# Substitutions in a nanobody against a PTS EIIB type-3 domain

The surface covered by this nanobody lay on a PTS EIIB type-3 domain-containing protein from Bacilli. It comprised a helix near the amino terminus, a short central loop, and a largely helical stretch towards the carboxyl terminus. All structures and outcomes described here were computed, so experiments might show something different.

Target sequence: MKVLLACGGGMSSSILAENLVAEAKKNGDEDFYMEATGTEAVGLKMQQEDWDALLLAPQVSFRKAHLQKEADAKGIPLIPIEGVLYTPMGIPDLYRLVKESVGK

Starting nanobody sequence: EVQLVESGGGLVQPGGSLRLSCAASGFDSSPSITGWFRQAPGQEREFVAWIFLDSDFSYYSDSAKGRFTISRDNAKNTVYLQMNSLKPEDTGVYFCAKWWLSSSTGKAEVSWGQGTQVTVSS

Backbone model:
């Protein structure tokens, strides 16, 4: 499973990505891949590679309408991350949400 | 090694206010997140609020919205939780946590404080 995170930049995106990769490993999903990018670069990343889902970080939720169009064009889900899940304690629930949204 | 010390807890009456402080020392990573969590006896630790330390973006639980304000003072390496209109259900031990990406391991790390007691009772 290959997941793109749209964020505002900075270390917080890398923190989330590493937490989700570790959670996937605990669940036997060794092929789980996640990458973070700025909201402005999402279109380019989607043209360069195929993705299974687009996640939206809470600090850039105002970009949802635009990024929904990008996800729809590729036929993948857009998953807005509620801030409660953007925490070390919310990671298991976030992983489950992503798996369910992708259906894989 | 990041160390976190909470302070400002105490006993207050319903409707009262408290300001909690979370002072950080040791390894200081500016691109990090600090948050507040609370735990009532016999309950799991519950999210309250978090803030980015490199911007003013913050997020609140439904129970905290409108009553609590999280803020930061990077010069003092301190994060605050202003709690207003306190209710008996806000009673618990309040923990701060800081999470960041370790430069040495590339893994996400978290550090927890020891907690400060908040009791809301008449």
């Amino acid at each position: 499973m290959k997941v793109l995170l749209a964020c505002g930049g900075g270390m917080s995106s890398s923190i989330l990505a590493e937490n989700l990769v570790a959670e996937a490993k605990k669940n036997g999903d060794e092929d789980f891949y996640m990458e973070a990018t700025g909201t402005e670069a999402v279109g380019l990343k989607m043209q360069q590679e195929d993705w299974d889902a687009l996640l939206l970080a809470p600090q850039v939720s105002f970009r949802k309408a635009h990024l929904q169009k990008e996800a729809d064009a590729k036929g993948i889900p857009l998953i807005p991350i509620e801030g409660v899940l953007y925490t070390p304690m919310g990671i298991p629930d976030l992983y489950r949400l992503v798996k369910e949204s992708v259906g894989k | 090694e990041v160390q976190l010390v909470e302070s400002g807890g105490g006993l207050v009456q319903p409707g009262g206010s408290l300001r909690l402080s979370c002072a950080a020392s040791g390894f200081d990573s500016s691109p990090s997140i600090t948050g507040w969590f609370r735990q009532a006896p016999g309950q799991e630790r519950e999210f309250v609020a978090w803030i980015f330390l490199d911007s003013d973006f913050s997020y609140y639980s439904d129970s905290a919205k409108g009553r609590f304000t999280i803020s930061r003072d990077n010069a003092k390496n301190t994060v605050y939780l202003q709690m207003n209109s306190l209710k008996p259900e806000d009673t618990g031990v309040y923990f701060c946590a800081k999470w960041w990406l370790s430069s040495s391991t590339g893994k996400a790390e978290v550090s927890w404080g020891q907690g400060t007691q908040v009791t809301v009772s008449s």

Numbering is sequential along each chain and follows no antibody scheme. On the target, the amino-terminal helix presented Met11, Ser12, Ile15 and Glu18, the central loop presented Pro58 and Gln59, and the remaining stretch ran from Gly83 to Met89. Of the starting nanobody's binding loops, CDR1 lay near target Met11, Ser12 and Tyr86. CDR2 covered Ser12, Pro58, Gln59, Gly83 and Tyr86, while CDR3 reached Ile15, Glu18, Thr87 and Pro88. The binder's framework residues Phe37, Arg45, Phe47 and Trp112 together covered target Val84, Thr87 and Met89.

Each candidate carried one substitution, made in the best design so far and compared with it.

## Trp99→Phe

For the Trp99→Phe variant in CDR3, the predicted affinity declined. The tryptophan had rested against target Ile15, Thr87 and Pro88, spanning two parts of the site. The smaller ring may have been unable to do the same, but the variant could not be placed reliably on the target, so its contacts remained unknown.

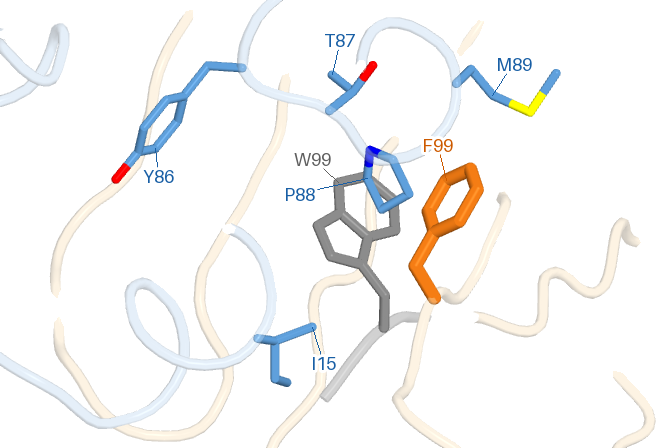
Binder Trp99→Phe, with the old side chain in gray, the new one in orange, and target Ile15, Tyr86, Thr87, Pro88 and Met89 in blue. Only one of the repeated predictions is pictured each time, with dashes for its possible hydrogen bonds; the text counts only contacts that most of the models share.

## Ser32→Gly

Modelled binding strength for the Ser32→Gly variant in CDR1 seemed higher than for the starting design. Serine had made no persistent contact, whereas glycine grazed target Ser12 and Ile15, and binder Pro31 eased away from target Met11. Removing the side chain may have let the loop adopt a more suitable backbone shape. Gly32 was carried forward.

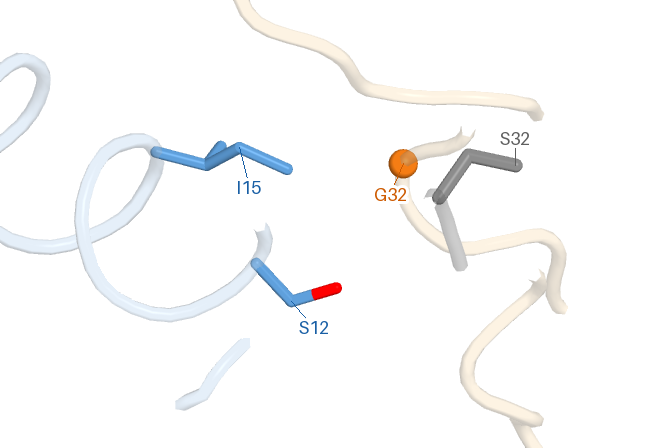
Binder Ser32→Gly beside target Ser12 and Ile15.

## Ser55→Glu

Predicted affinity for the target improved after Ser55→Glu in CDR2. The serine had lacked a stable partner on the target, but glutamate formed a hydrogen bond to target Gln59, probably because its longer side chain could reach the amide. Binder Trp50 also settled against target Gly83. Glu55 was retained alongside Gly32.

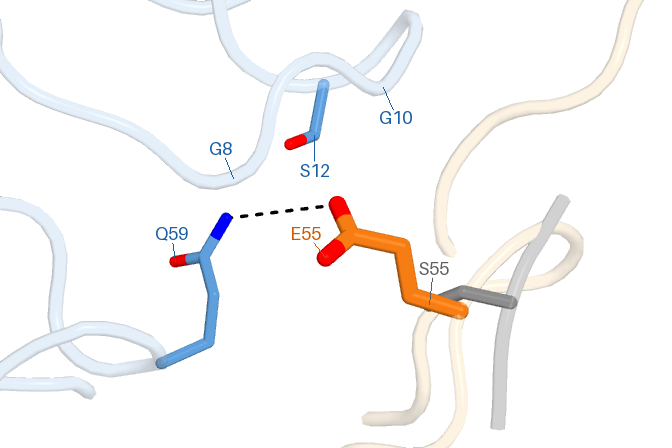
Binder Ser55→Glu with target Gly8, Gly10, Ser12 and Gln59.

## Phe57→Leu

The candidate carrying Phe57→Leu in CDR2 was a large predicted regression from the best design so far. Phenylalanine had lain across target Pro58 and Gln59, while leucine kept only Gln59, and binder Leu101 lost its contact with target Glu18. Aromatic faces stack well on proline rings, which may explain why another hydrophobic residue was not enough.

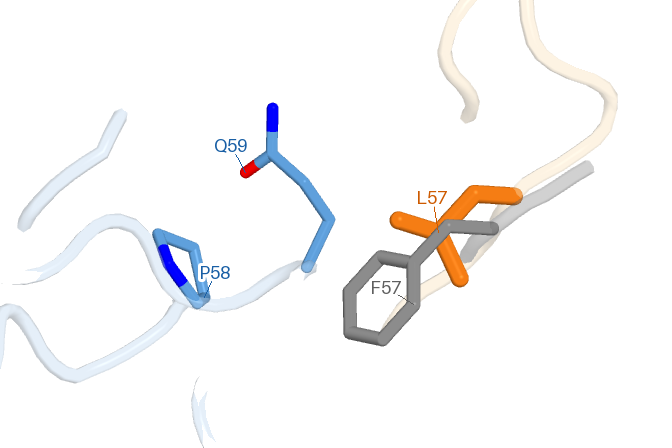
Binder Phe57→Leu beside target Pro58 and Gln59.

## Phe57→Thr

For the Phe57→Thr variant, the computed affinity declined sharply. The small, polar threonine likewise met target Gln59 without covering Pro58, and binder Leu101 again parted from target Glu18. The same losses with chemically different replacements pointed to the missing ring as the likely cause.

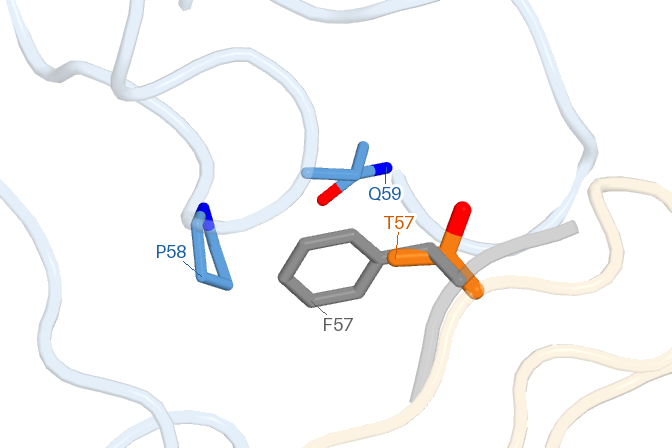
Binder Phe57→Thr beside target Pro58 and Gln59.

## Trp100→Asn

Predicted binding for the Trp100→Asn variant in CDR3 seemed far weaker than for the best design so far. Both residues only brushed target Ile15, and binder Leu101 even gained contacts with target Ser14 and Ile15. The contacts therefore did not explain the decline.

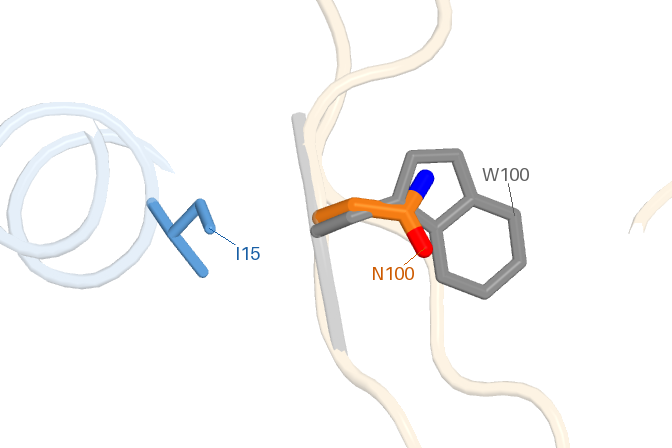
Binder Trp100→Asn near target Ile15.

## Trp100→Ile

Expected affinity for the target was greatly reduced after Trp100→Ile. Isoleucine preserved the marginal contact with target Ile15, yet this hydrophobic residue shared the fate of the polar asparagine. The tryptophan may have served within the nanobody, perhaps by supporting the shape of CDR3.

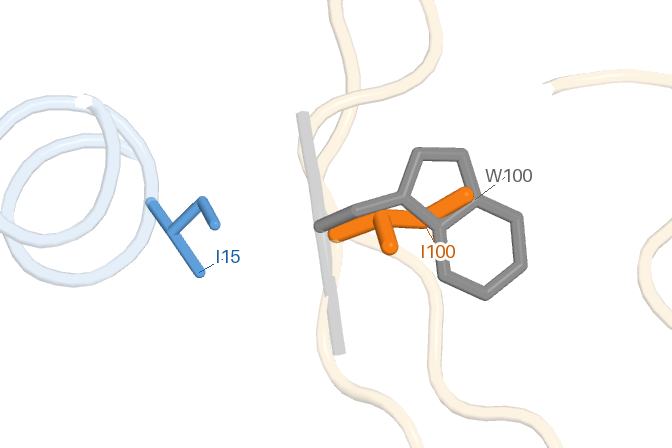
Binder Trp100→Ile near target Ile15.

## Ala108→Val

The candidate carrying Ala108→Val in CDR3 showed essentially no predicted change from the best design so far. Valine fitted against target Ile15, Glu18 and Asn19, which alanine had only skimmed, and binder Asp54 gained contact with target Met11. The fuller packing brought no evident benefit, and Ala108 stayed.

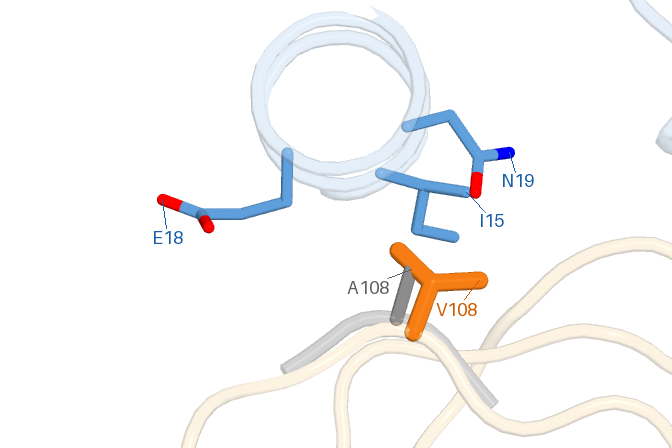
Binder Ala108→Val with target Ile15, Glu18 and Asn19.

## Gly106→Leu

For the Gly106→Leu variant in CDR3, the modelled affinity declined. Glycine had just reached target Glu18, whereas leucine made no lasting contact with the target. The substitution may have restricted the loop while adding a hydrophobic group with nothing to cover.

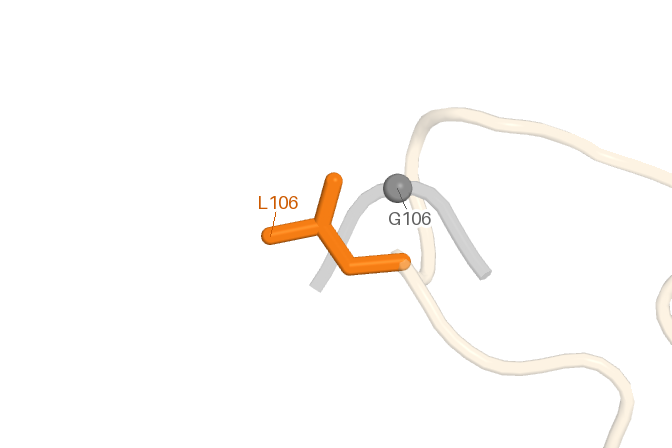
Binder Gly106→Leu, with the old binder laid onto the new pose and no target residue near enough to be drawn.

## Trp100→Val

Computed binding strength for the Trp100→Val variant seemed far lower than for the best design so far. Valine lost even the light contact with target Ile15, although binder Trp99 gained contacts with target Ile15, Leu16 and Asn19. Taken with asparagine and isoleucine, this suggested that CDR3 depended on the large indole ring for its arrangement.

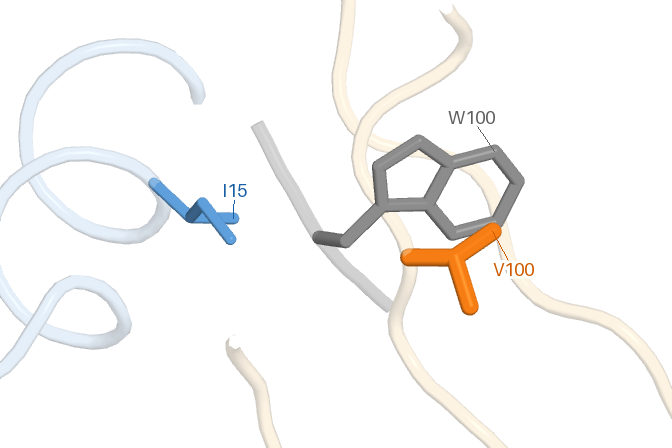
Binder Trp100→Val with target Ile15.

## Trp99→Tyr

Predicted affinity for the target was much reduced after Trp99→Tyr. In this background tryptophan lay against target Thr87 and Pro88, and tyrosine exchanged Thr87 for Leu16. Binder Trp50 picked up Thr87, but the hydrogen bond from binder Glu55 to target Gln59 disappeared, as did the contact of binder Leu101 with target Glu18. As with phenylalanine, a single ring appeared unable to fill the indole's place.

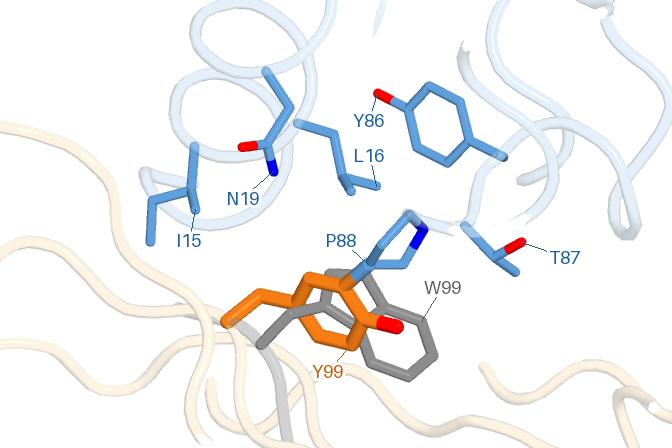
Binder Trp99→Tyr among target Ile15, Leu16, Asn19, Tyr86, Thr87 and Pro88.

## Gly32→Ser

The candidate carrying Gly32→Ser, which restored the starting residue, was a predicted regression from the best design so far. Either residue lightly touched target Ile15, and binder Leu101 gained target Ser14, so the contacts offered little explanation. The result agreed with the earlier preference for glycine, now in the presence of Glu55.

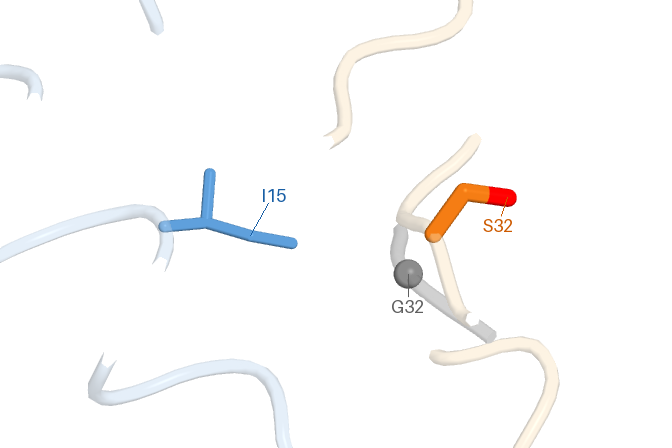
Binder Gly32→Ser near target Ile15.

## Pro31→Arg

For the Pro31→Arg variant in CDR1, the expected affinity declined. Arginine, like proline, made only glancing contact with target Met11, but binder Glu55 lost its hydrogen bond to target Gln59. Proline's rigidity may have helped to position CDR1 and the neighbouring CDR2.

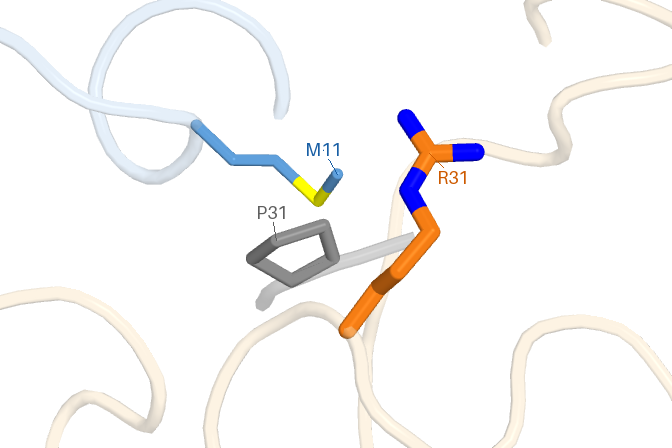
Binder Pro31→Arg beside target Met11.

## Ala108→Tyr

Modelled binding for the Ala108→Tyr variant seemed weaker than for the best design so far. Where alanine had skimmed the helix, tyrosine pressed against target Ile15 and Asn19 and hydrogen-bonded to the latter. However, the bond between binder Glu55 and target Gln59 was lost. Since valine had been tolerated, the bulkier ring may have shifted the nanobody at a cost elsewhere.

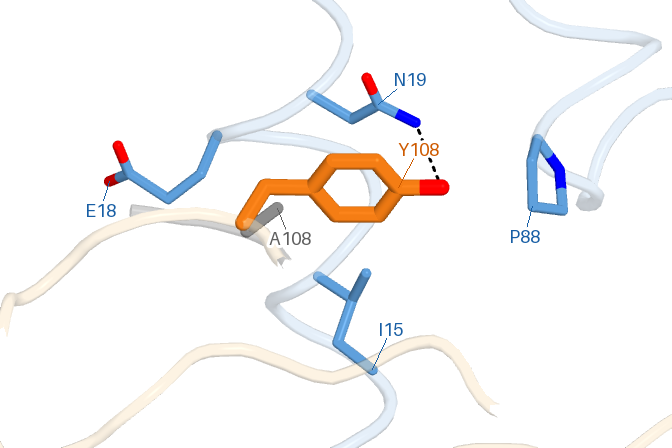
Binder Ala108→Tyr with target Ile15, Glu18, Asn19 and Pro88.

## Tyr59→Gln

Computed affinity for the target improved after Tyr59→Gln in the binder's CDR2. Tyrosine had simply rested on target Gly83. Glutamine lay against target Pro58 and formed hydrogen bonds to Glu82 and the Gly83 backbone, suggesting that a flexible amide suited this polar edge. Binder Phe47 gained target Gly83, binder Trp50 traded its packing against Gly83 for Thr87, and binder Trp99 regained target Ile15. Gln59 was carried forward with Gly32 and Glu55.

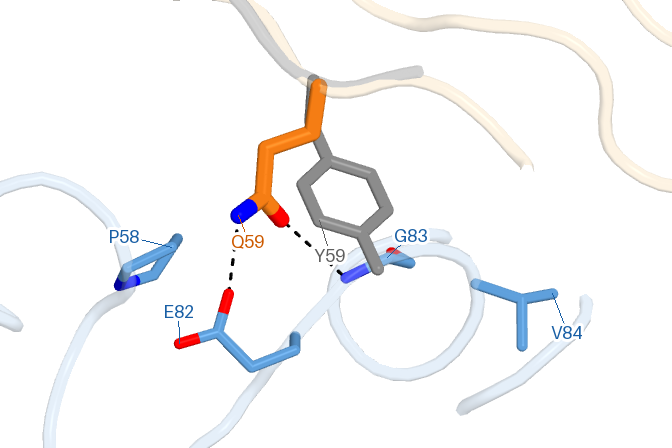
Binder Tyr59→Gln with target Pro58, Glu82, Gly83 and Val84.

## Gln59→His

The candidate carrying Gln59→His in the binder was a predicted regression from the best design so far. Histidine sat against target Gly83, much as tyrosine had, without glutamine's hydrogen bonds or its contact with target Pro58. The contacts just gained by binder Phe47, Trp50 and Trp99 also vanished. Although histidine can form hydrogen bonds, its ring probably lacked the necessary reach or geometry.

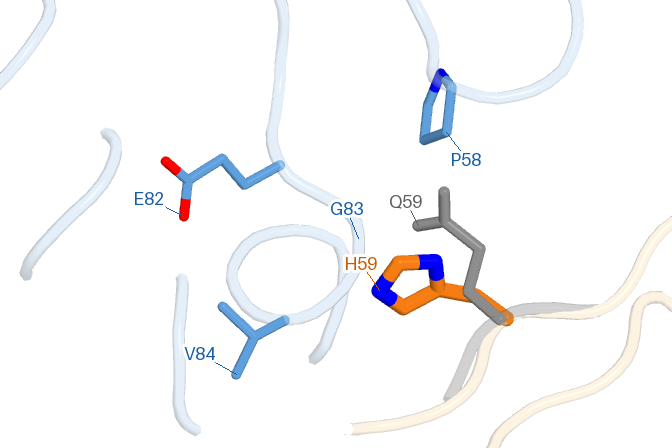
Binder Gln59→His with target Pro58, Glu82, Gly83 and Val84.

## Asp54→Tyr

For the Asp54→Tyr variant in CDR2, the predicted affinity declined. Aspartate had hydrogen-bonded to the backbone of target Met11, at the start of the helix, where exposed amide groups commonly welcome a carboxylate. Tyrosine found no stable partner, and binder Glu55 lost its bond to target Gln59. Renewed packing of binder Pro31 against Met11 apparently did not compensate.

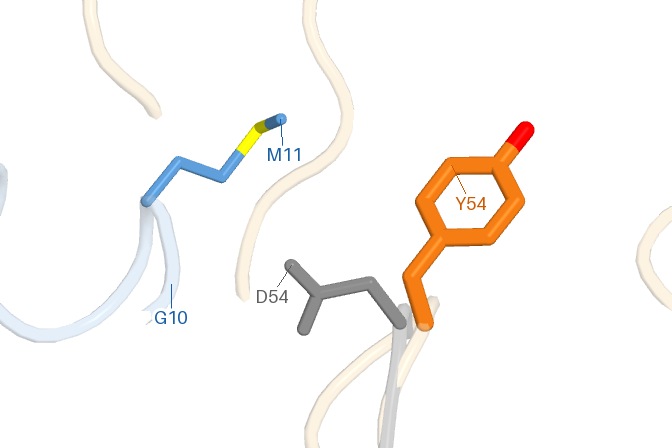
Binder Asp54→Tyr near target Gly10 and Met11.

## Phe52→Tyr

Expected binding strength for the Phe52→Tyr variant in CDR2 seemed lower than for the best design so far. Tyrosine kept the ring's contacts with target Ser12, Gln59 and Tyr86 and added hydrogen bonds to the same Gln59 and Tyr86. These contacts did not account for the decline, although burying the hydroxyl may have cost more than its bonds returned.

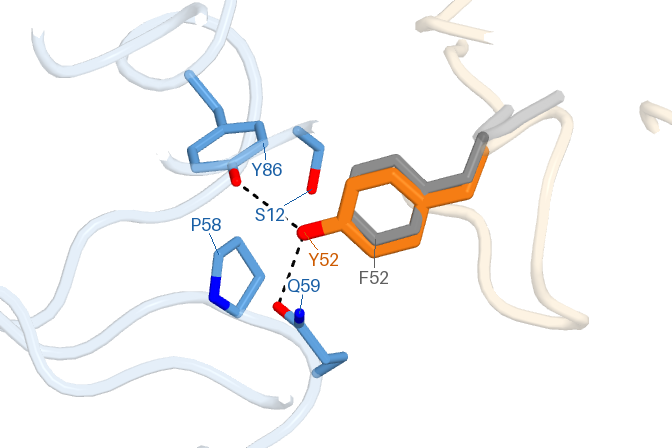
Binder Phe52→Tyr among target Ser12, Pro58, Gln59 and Tyr86.

## Trp99→Tyr alongside binder Gln59

Modelled affinity for the target was greatly reduced after Trp99→Tyr in the design carrying Gln59. Tyrosine kept target Thr87 and Pro88 but lost Ile15. Binder Phe37 and Phe47 both parted from Thr87, while binder Pro31 gained target Met11. The details differed from the earlier tyrosine candidate, but both suggested that the indole helped to seat the wider interface.

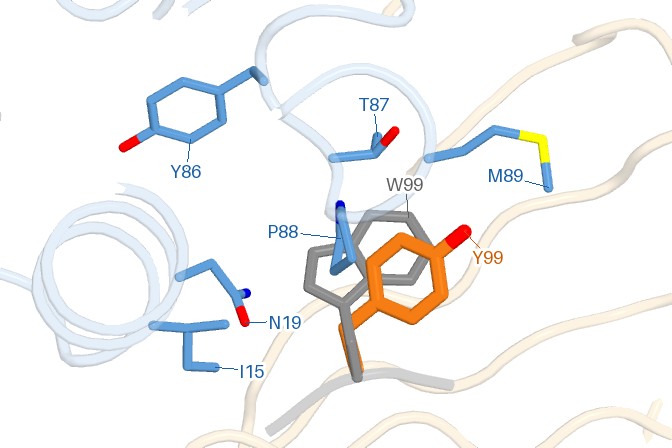
Binder Trp99→Tyr among target Ile15, Asn19, Tyr86, Thr87, Pro88 and Met89.

## Ser32→Gly, Ser55→Glu and Tyr59→Gln together

The best design overall combined Ser32→Gly, Ser55→Glu and Tyr59→Gln. It was predicted to bind far better than the starting nanobody, and its interface was modelled with confidence.

Final nanobody sequence: EVQLVESGGGLVQPGGSLRLSCAASGFDSSPGITGWFRQAPGQEREFVAWIFLDEDFSQYSDSAKGRFTISRDNAKNTVYLQMNSLKPEDTGVYFCAKWWLSSSTGKAEVSWGQGTQVTVSS

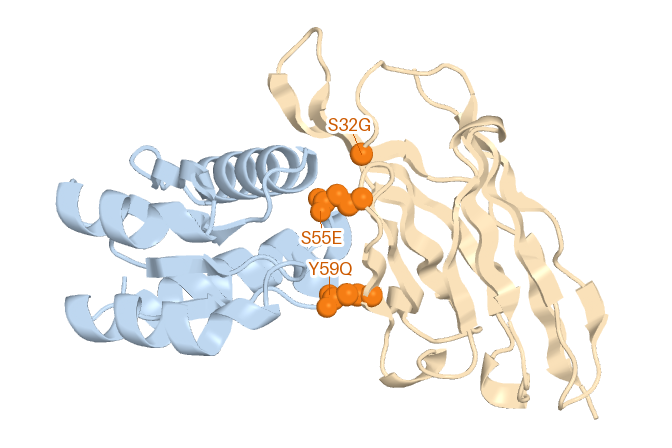
The whole final complex, with the target in pale blue, the binder in pale orange, and the substituted positions 32, 55 and 59 as orange spheres.

## What the target asked of a binder

The predictions favoured an aromatic core. Binder Phe57 covered target Pro58 and Gln59, binder Phe52 met target Ser12, Gln59 and Tyr86, and binder Trp99 bridged target Ile15, Thr87 and Pro88. Every replacement tried at these positions weakened predicted binding. Binder Ile33, Phe37, Arg45, Phe47 and Trp50 completed the cover over the target stretch from Gly83 to Met89, although they were never varied.

Around that core, the predictions favoured polar CDR2 side chains of suitable length: aspartate at 54 for the backbone of target Met11, glutamate at 55 for target Gln59, and glutamine at 59 for target Glu82 and the Gly83 backbone. They also favoured binder Pro31, Gly32, Gly106 and especially Trp100, which had little contact with the target and may have acted through loop shape.

The changes to avoid were thus smaller residues at binder positions 57, 99 and 100, rings in place of Asp54 or Gln59, and added side chains at the glycines tested. Position 108 accepted alanine or valine but disfavoured tyrosine. Extra contact alone was an unreliable guide, since tyrosine at either 52 or 108 formed new hydrogen bonds with the target and still lowered the predicted affinity.